Mutations in a minibinder modelled against a D-erythrulose reductase-like protein

The starting design was a 67-residue minibinder that the modelling could not place reliably on its target, a D-erythrulose reductase-like protein from Leptotrombidium deliense. All structures and binding outcomes here were computed, not measured.

Target sequence: MIDNRRDGCAIVNLSSMVSHVATPAISVYGASKAAIDQITQTAALELGKYQIRVNAVNPGPVMTQILKEAPKGVINEIIGRMPLQRIARVNDLANFTAYLLSDKADMITGACIPIDGGYTAC

Starting design: GSALRIFVIRSKDPEMYRFFVEEVLRRLGDDFDTFRFIVLLSSPEAAEAFRRVRDRTPHVEAIFELA

Co-folded model of the target and the binder:
């Protein structure tokens, strides 16, 4: 990661949690999110002098095998709490993660960005 | 290219890391000649899924994070 890298180097931490779909996963999800956010912010601070960017993507509920096995009432309750009223797909996460890794995000470091349809804003 | 890109996936969900890695790389595909990618994975299942992606995208490397 030495000086002549105009494209720089970039790290994205993905907190791809196994959701406890049968519970509001705030307690387990929140603890893991907080740890990832702290690691991301600390690494961004320490690695910035090497022109290394460090960011995190914090997905909310994602349509995965674990979520597909959840009772449909639980899924509907999660959706009802979301401003966008739909569960994210992997493509939604991939779009933004690819942007953060690209050279178009050269001034973005230390960011911990939820991609959750607004679930955590409420 | 020469620029290094790293993404760290801390998940035991095989569908998440296998499909996600493939979709991220597909979206960055036009830039593969300008970037090298390292993926840090937290499980043997993730490593297996990554090896399949690496075989299709020769600029991608994998490093296990043991913790």
């Amino acid at each position: 990661m030495i000086d002549n890298r105009r494209d720089g180097c970039a790290i994205v931490n993905l907190s791809s949690m196994v959701s406890h779909v049968a519970t509001p996963a705030i307690s387990v999800y929140g603890a893991s999110k907080a740890a990832i956010d702290q690691i991301t912010q600390t690494a961004a601070l320490e690695l910035g002098k090497y022109q290394i960017r460090v960011n995190a993507v914090n997905p909310g509920p994602v349509m995965t095998q674990i979520l597909k096995e959840a009772p449909k009432g639980v899924i509907n309750e999660i959706i009802g709490r979301m401003p966008l009223q739909r569960i994210a797909r992997v493509n939604d996460l991939a779009n933004f993660t690819a942007y953060l890794l690209s050279d178009k995000a050269d001034m973005i470091t230390g960011a911990c960005i939820p991609i959750d349809g607004g679930y955590t804003a409420c | 290219g020469s620029a290094l890109r790293i993404f760290v996936i801390r998940s035991k969900d095989p569908e998440m890391y296998r499909f996600f890695v493939e979709e991220v790389l597909r979206r960055l595909g036009d830039d593969f000649d300008t970037f090298r990618f390292i993926v840090l994975l937290s499980s043997p299942e993730a490593a297996e899924a990554f090896r399949r992606v690496r075989d299709r995208t020769p600029h991608v490397e994998a490093i296990f994070e043991l913790a």

Each mutant was built from and compared with the working design, the best one up to that point. Residues belong to the binder unless assigned to the target.

M16T/F19M replaced two hydrophobic residues in the first helix, neither with known contacts. Predicted binding held steady, and the starting design was kept. The mutant's position on the target was just as uncertain.

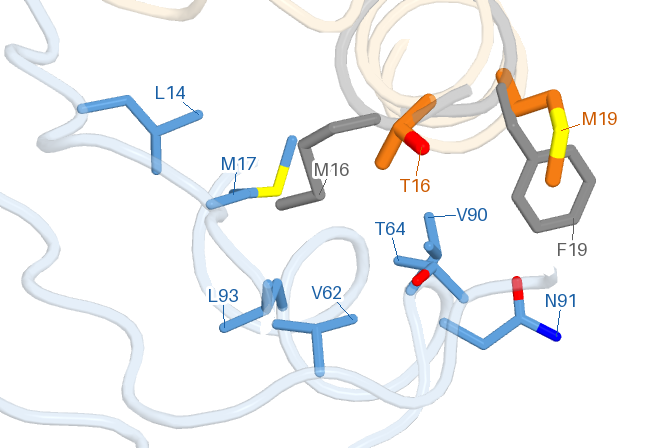
M16T/F19M near target L14, V62, V90 and L93, with old side chains in gray, new ones in orange and target residues in blue. Throughout, dashed lines are the polar contacts of just the one model drawn; a bond that most other predictions lack is treated as absent in the text.

R5D/E23D reversed a charge in the first strand and shortened an acidic side chain in the first helix. Predicted affinity decreased. With neither design reliably docked, no contact could be blamed.

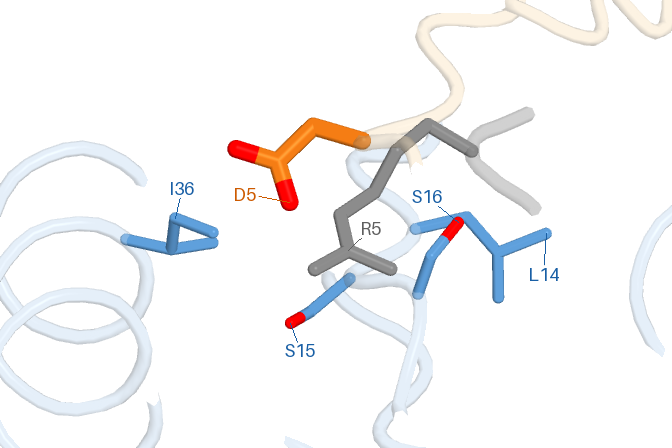
R5D near target L14, S15, S16 and I36, with the old binder overlaid on the new pose.

V8A/R10M/V24M changed two positions in the first strand and one in the helix, again without known partners. The computed comparison favored the working design. The binding mode remained unresolved and offered no explanation.

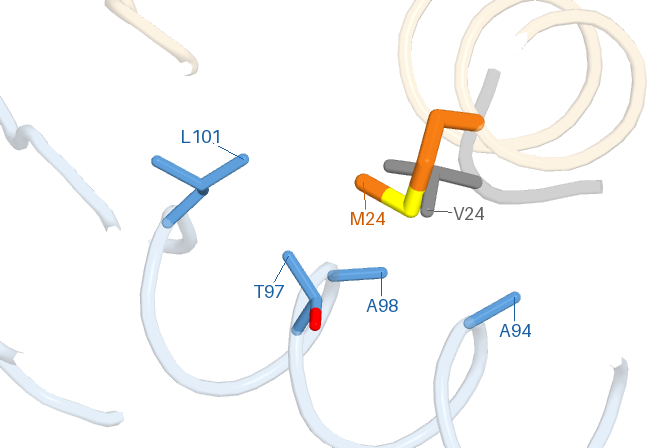
V24M beside target A94, T97, A98 and L101.

I6L/M16Q/R27T exchanged a strand isoleucine for its isomer and put neutral polar residues at two helix positions. The mutations reduced predicted binding and were dropped. This mutant also lacked a dependable placement.

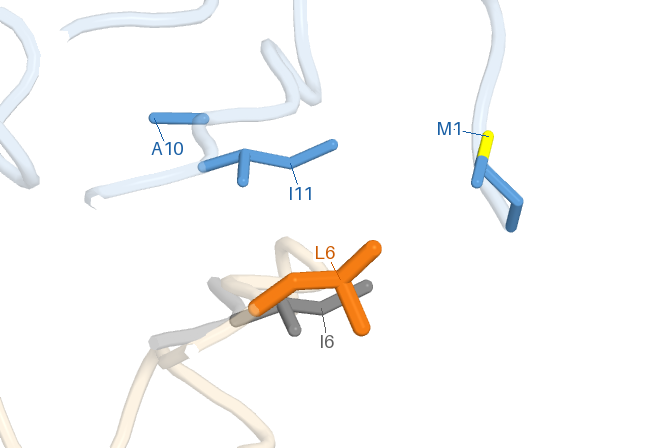
I6L beside target M1, A10 and I11.

R10D/F19Q/F20I reversed a strand charge and removed two aromatic rings from the helix of the still unplaced binder. Predicted binding improved, and the mutant became the working design. A defined interface appeared, with Q19 against target V90, I20 against target L93, and D10 grazing target K33. Smaller side chains may have let the helix settle onto this hydrophobic surface, although the three effects could not be separated.

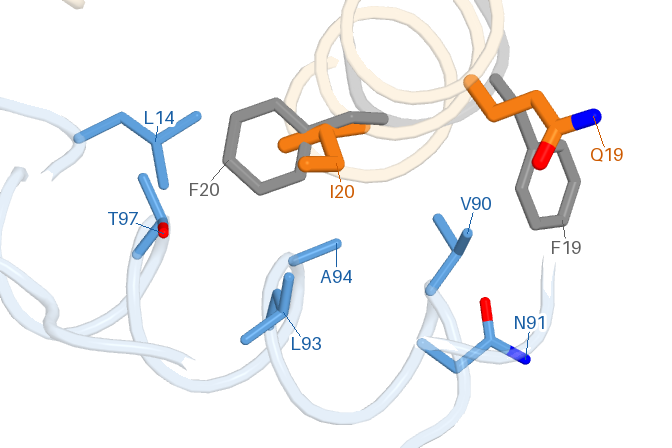
F20I and F19Q among target L14, V90, N91, L93, A94 and T97.

V8T added a hydroxyl to a strand residue that formed backbone hydrogen bonds with target V12 and L14 and rested against target N13. Modelled affinity was roughly maintained, and the mutation was not adopted. T8 lost that pairing and only brushed target K33, while I9 met target S32 and R27 left target A98. So large a rearrangement from so small a change suggested that the binding mode was not yet firmly set.

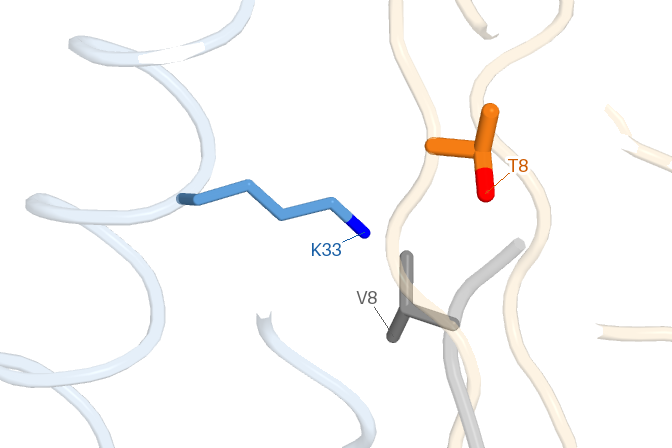
V8T near target K33, with the old binder overlaid on the new pose.

I6V/V8T/S11T/M16F combined the same threonine with three other mutations. I6 and V8 had paired with the target strand from A10 to L14, S11 had no persistent partner, and M16 lay on target V62 and T64. The mutant held a large predicted advantage and became the working design. V6 and T8 kept the backbone pairing, T8 hydrogen-bonded to target N13, and T11 lightly touched target L14. F16 retained the methionine's contacts and also reached target V90 and L93, while D13 gained target T64 and I20 gained target A94. The ring plausibly filled a hydrophobic hollow, and the β-branched residues may have suited the extended strand, but no single mutation could be credited.

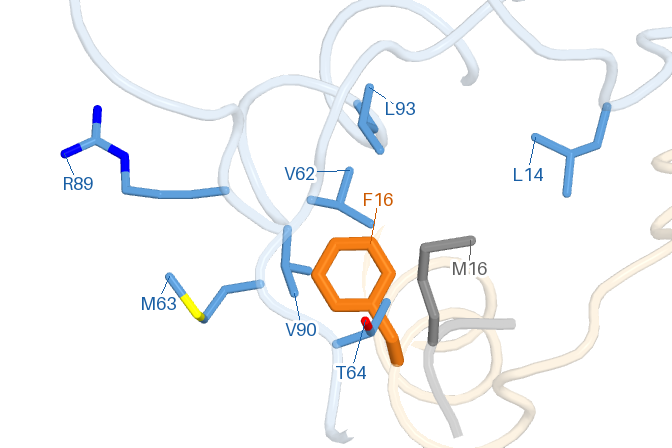
M16F surrounded by target L14, V62, M63, T64, R89, V90 and L93.

S2N/F16L/E23Q/D33S altered that phenylalanine, along with S2, loosely touching the target's N-terminal region, E23, lying on target V90 and A94, and D33, salt-bridged to target R6. Predicted binding fell sharply. L16 no longer reached target V90 or L93, Q23 kept only target A94, and the salt bridge disappeared. D13 and I20 also lost packing. A loosened helix was a likely cause, though the missing charge pair may have contributed.

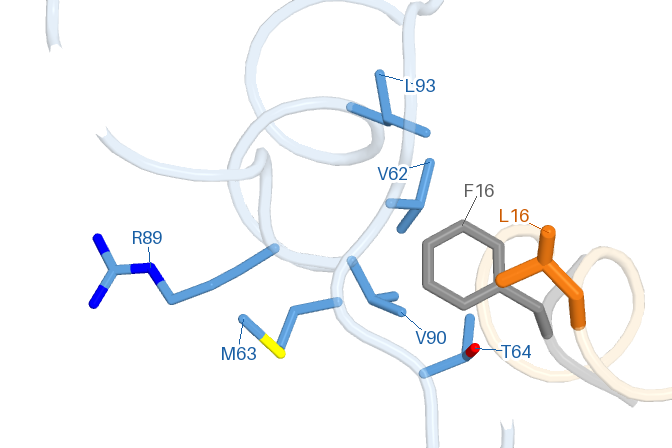
F16L beside target V62, M63, T64, R89, V90 and L93.

F7L changed a strand residue that lay against target V12 and T97. Predicted binding improved, and the mutation was carried forward. L7 contacted target V12 and L14. Leucine probably fitted more comfortably than a rigid ring against these aliphatic side chains of the target strand.

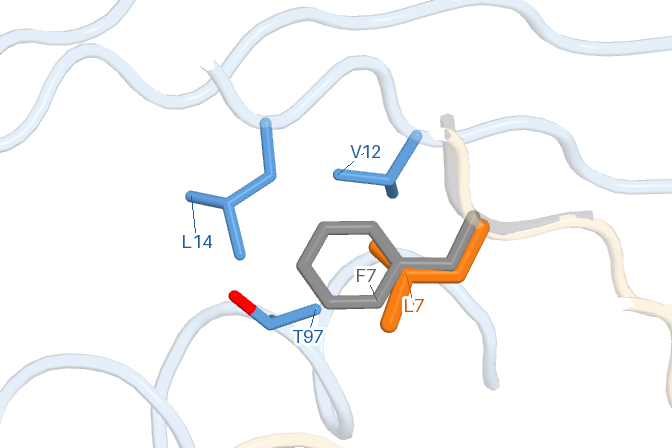
F7L next to target V12, L14 and T97.

D31R reversed the charge of a loop residue that sat near the likewise negative target D103. Computed affinity decreased steeply. R31 did form a salt bridge with target D103, and R5 gained a contact with target A10, so the contacts did not explain the loss. The aspartate may have mattered to the shape of the binder's own loop.

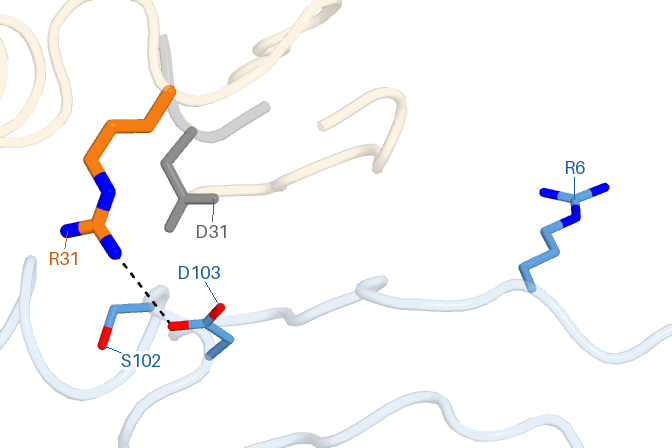
D31R near target R6, S102 and D103.

L7H/E23V replaced the leucine on target V12 and L14 and the glutamate on target A94. The prediction strongly favored the working design. V23 still touched target A94, but the binder shifted: H7 paired with target L14 and contacted target S15, A3 took over from L4 in pairing with target A10, and R5 lost target L101. The strand had apparently slipped out of register, perhaps because polar histidine suited the leucine's hydrophobic site poorly.

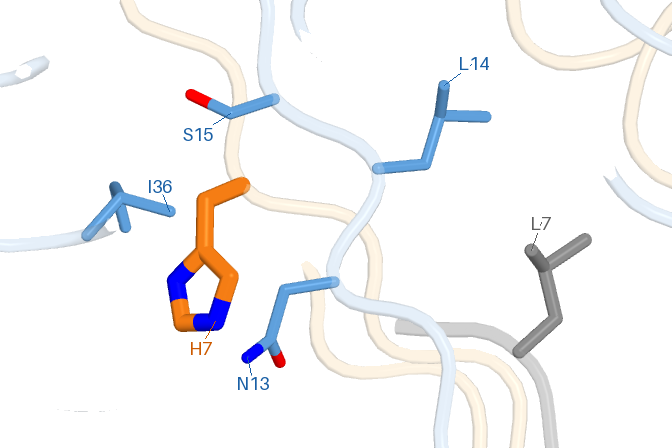
L7H near target N13, L14, S15 and I36, with the old binder overlaid on the new pose.

S2A/Y17Q changed a serine that skimmed target R6, D7 and G8, and a helix tyrosine that covered target L14 and S16. The pair reduced predicted binding. A2 kept the same faint contacts, whereas Q17 had no lasting partner and L7 lost target L14; E23 and R27 also adjusted their contacts. Loss of the aromatic cover over target L14 was the more likely cause.

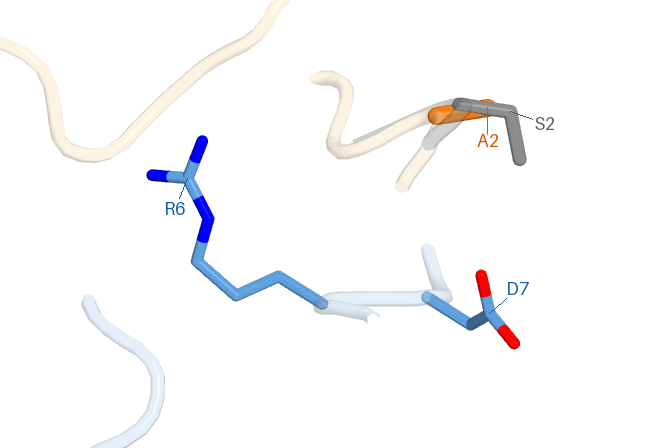
S2A near target R6 and D7.

R5M/D10F/D13S/F16W altered four interface residues. R5 had hydrogen-bonded to the backbone of target G8 and L101 and formed a salt bridge with target D103, and D10 had paired with target L14 and S16. D13 had engaged target T64 and Q65, and F16 lay among target V62, R89, V90 and L93. Predicted binding deteriorated greatly. The binder moved, with M5 now on target L14 and T97, F10 on target Y29 and S32, and pairing lost at V6 and T8. S13 lacked the hydrogen bond to target Q65, while W16 kept most of the phenylalanine's contacts. Removing several polar anchors at once probably unseated the strand.

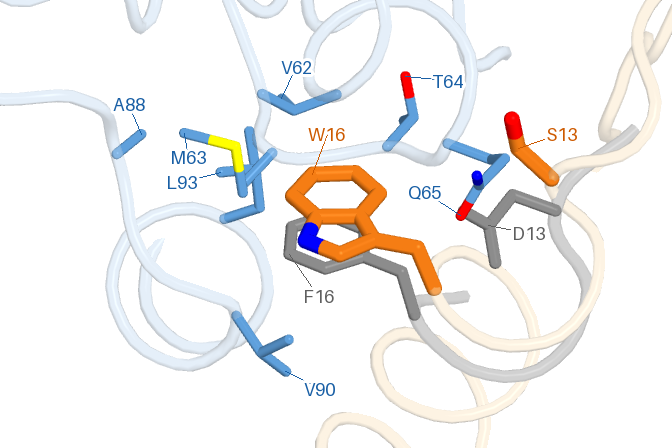
F16W and D13S near target V62, M63, T64, Q65, A88, V90 and L93.

S2L/A3V/L7M/V24A changed two residues loosely touching the target's R6–G8 stretch, the leucine on target V12 and L14, and a valine seated on target A94, T97 and A98. Modelled affinity decreased. L2 and V3 stayed peripheral, M7 turned toward target T97 and L101, and A24 hardly reached the valine's partners. Poorer hydrophobic filling at position 7, position 24 or both could account for the decline.

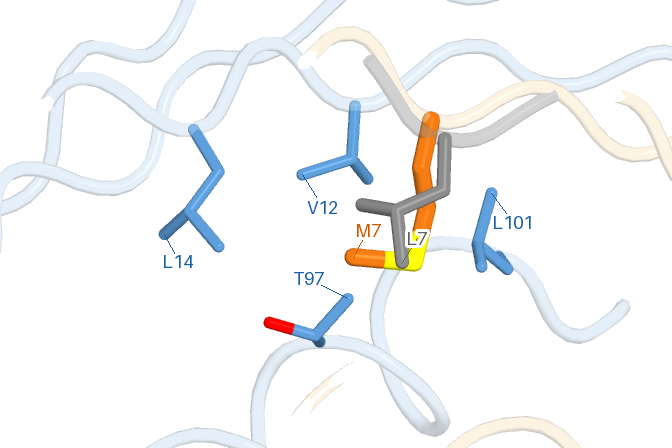
L7M among target V12, L14, T97 and L101.

A3Q/D13T/Y17N/R27F replaced the peripheral A3, D13 at target T64 and Q65, Y17 on target L14 and S16, and R27, which hydrogen-bonded to target N95 and lay on target A98. The working design was far ahead in predicted binding. Q3 made only glancing contacts, T13 and N17 held none, and L7 again lost target L14. F27 rested on target N91, A94 and N95 without the hydrogen bond. These combined losses probably weakened both ends of the helix.

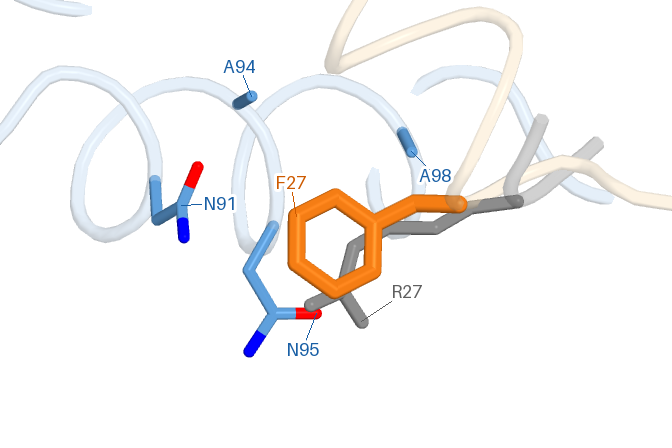
R27F beside target N91, A94, N95 and A98.

F32Y/L40F changed a loop residue that just reached target R6 and a second-strand residue with no regular target contact. The pair enhanced predicted binding and entered the working design. Neither new side chain touched the target consistently, so any benefit was presumably indirect, perhaps through the binder's own packing.

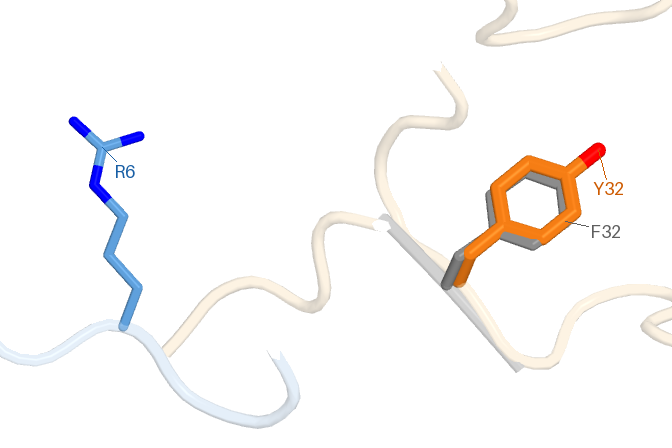
F32Y near target R6.

K12G removed the side chain of a loop residue between the first strand and helix that only grazed target S16. Predicted binding dropped markedly. G12 made faint contacts with target S16 and S19, which did not explain the result. Glycine may have added too much flexibility to the connection between the two binding elements.

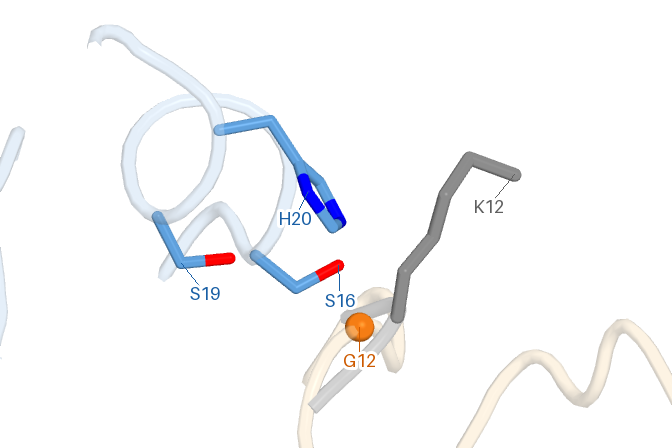
K12G near target S16, S19 and H20.

The best design overall was therefore the F32Y/L40F mutant, which also carried I6V, F7L, V8T, R10D, S11T, M16F, F19Q and F20I. It had a confidently modelled interface and far better predicted binding than the starting design.

Final design: GSALRVLTIDTKDPEFYRQIVEEVLRRLGDDYDTFRFIVFLSSPEAAEAFRRVRDRTPHVEAIFELA

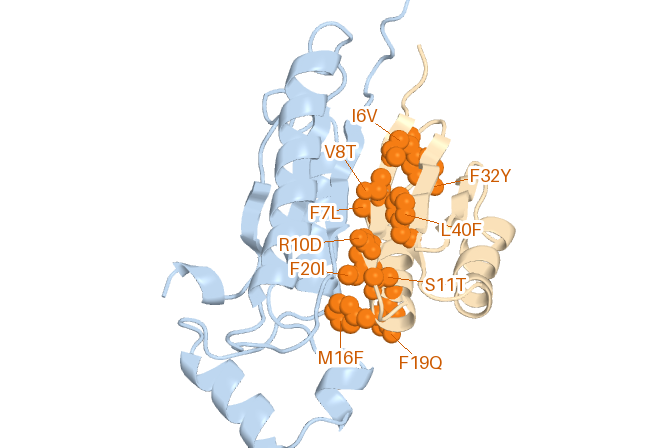
The final complex, with the target in pale blue, the binder in pale orange and side chains that differ from the start as orange spheres.

The predictions favored a binder that laid a strand along target A10–S16 and a helix across the target's V90–L101 surface. The strand paired through the backbone of L4, V6, T8 and D10, with polar side chains at R5, T8 and T11 adding hydrogen bonds. Position 7 did best with leucine against target V12, L14 and T97. The favored helix had phenylalanine at 16 among target V62, V90 and L93, tyrosine at 17 over target L14, and medium-sized aliphatic residues at I20, V24 and L28. Around this core, D13 hydrogen-bonded to the backbone of target Q65, R27 hydrogen-bonded to target N95, and Q19 and E23 lined the edge. Most of these preferences came from combined mutations and remained tentative.

The predictions disfavored mutants that shrank the hydrophobic side chains, put polar residues in the core or removed the polar anchors, especially when the strand slipped. The clearest changes to avoid were glycine at 12 and arginine at 31, each sharply unfavorable on its own, the latter despite a new salt bridge.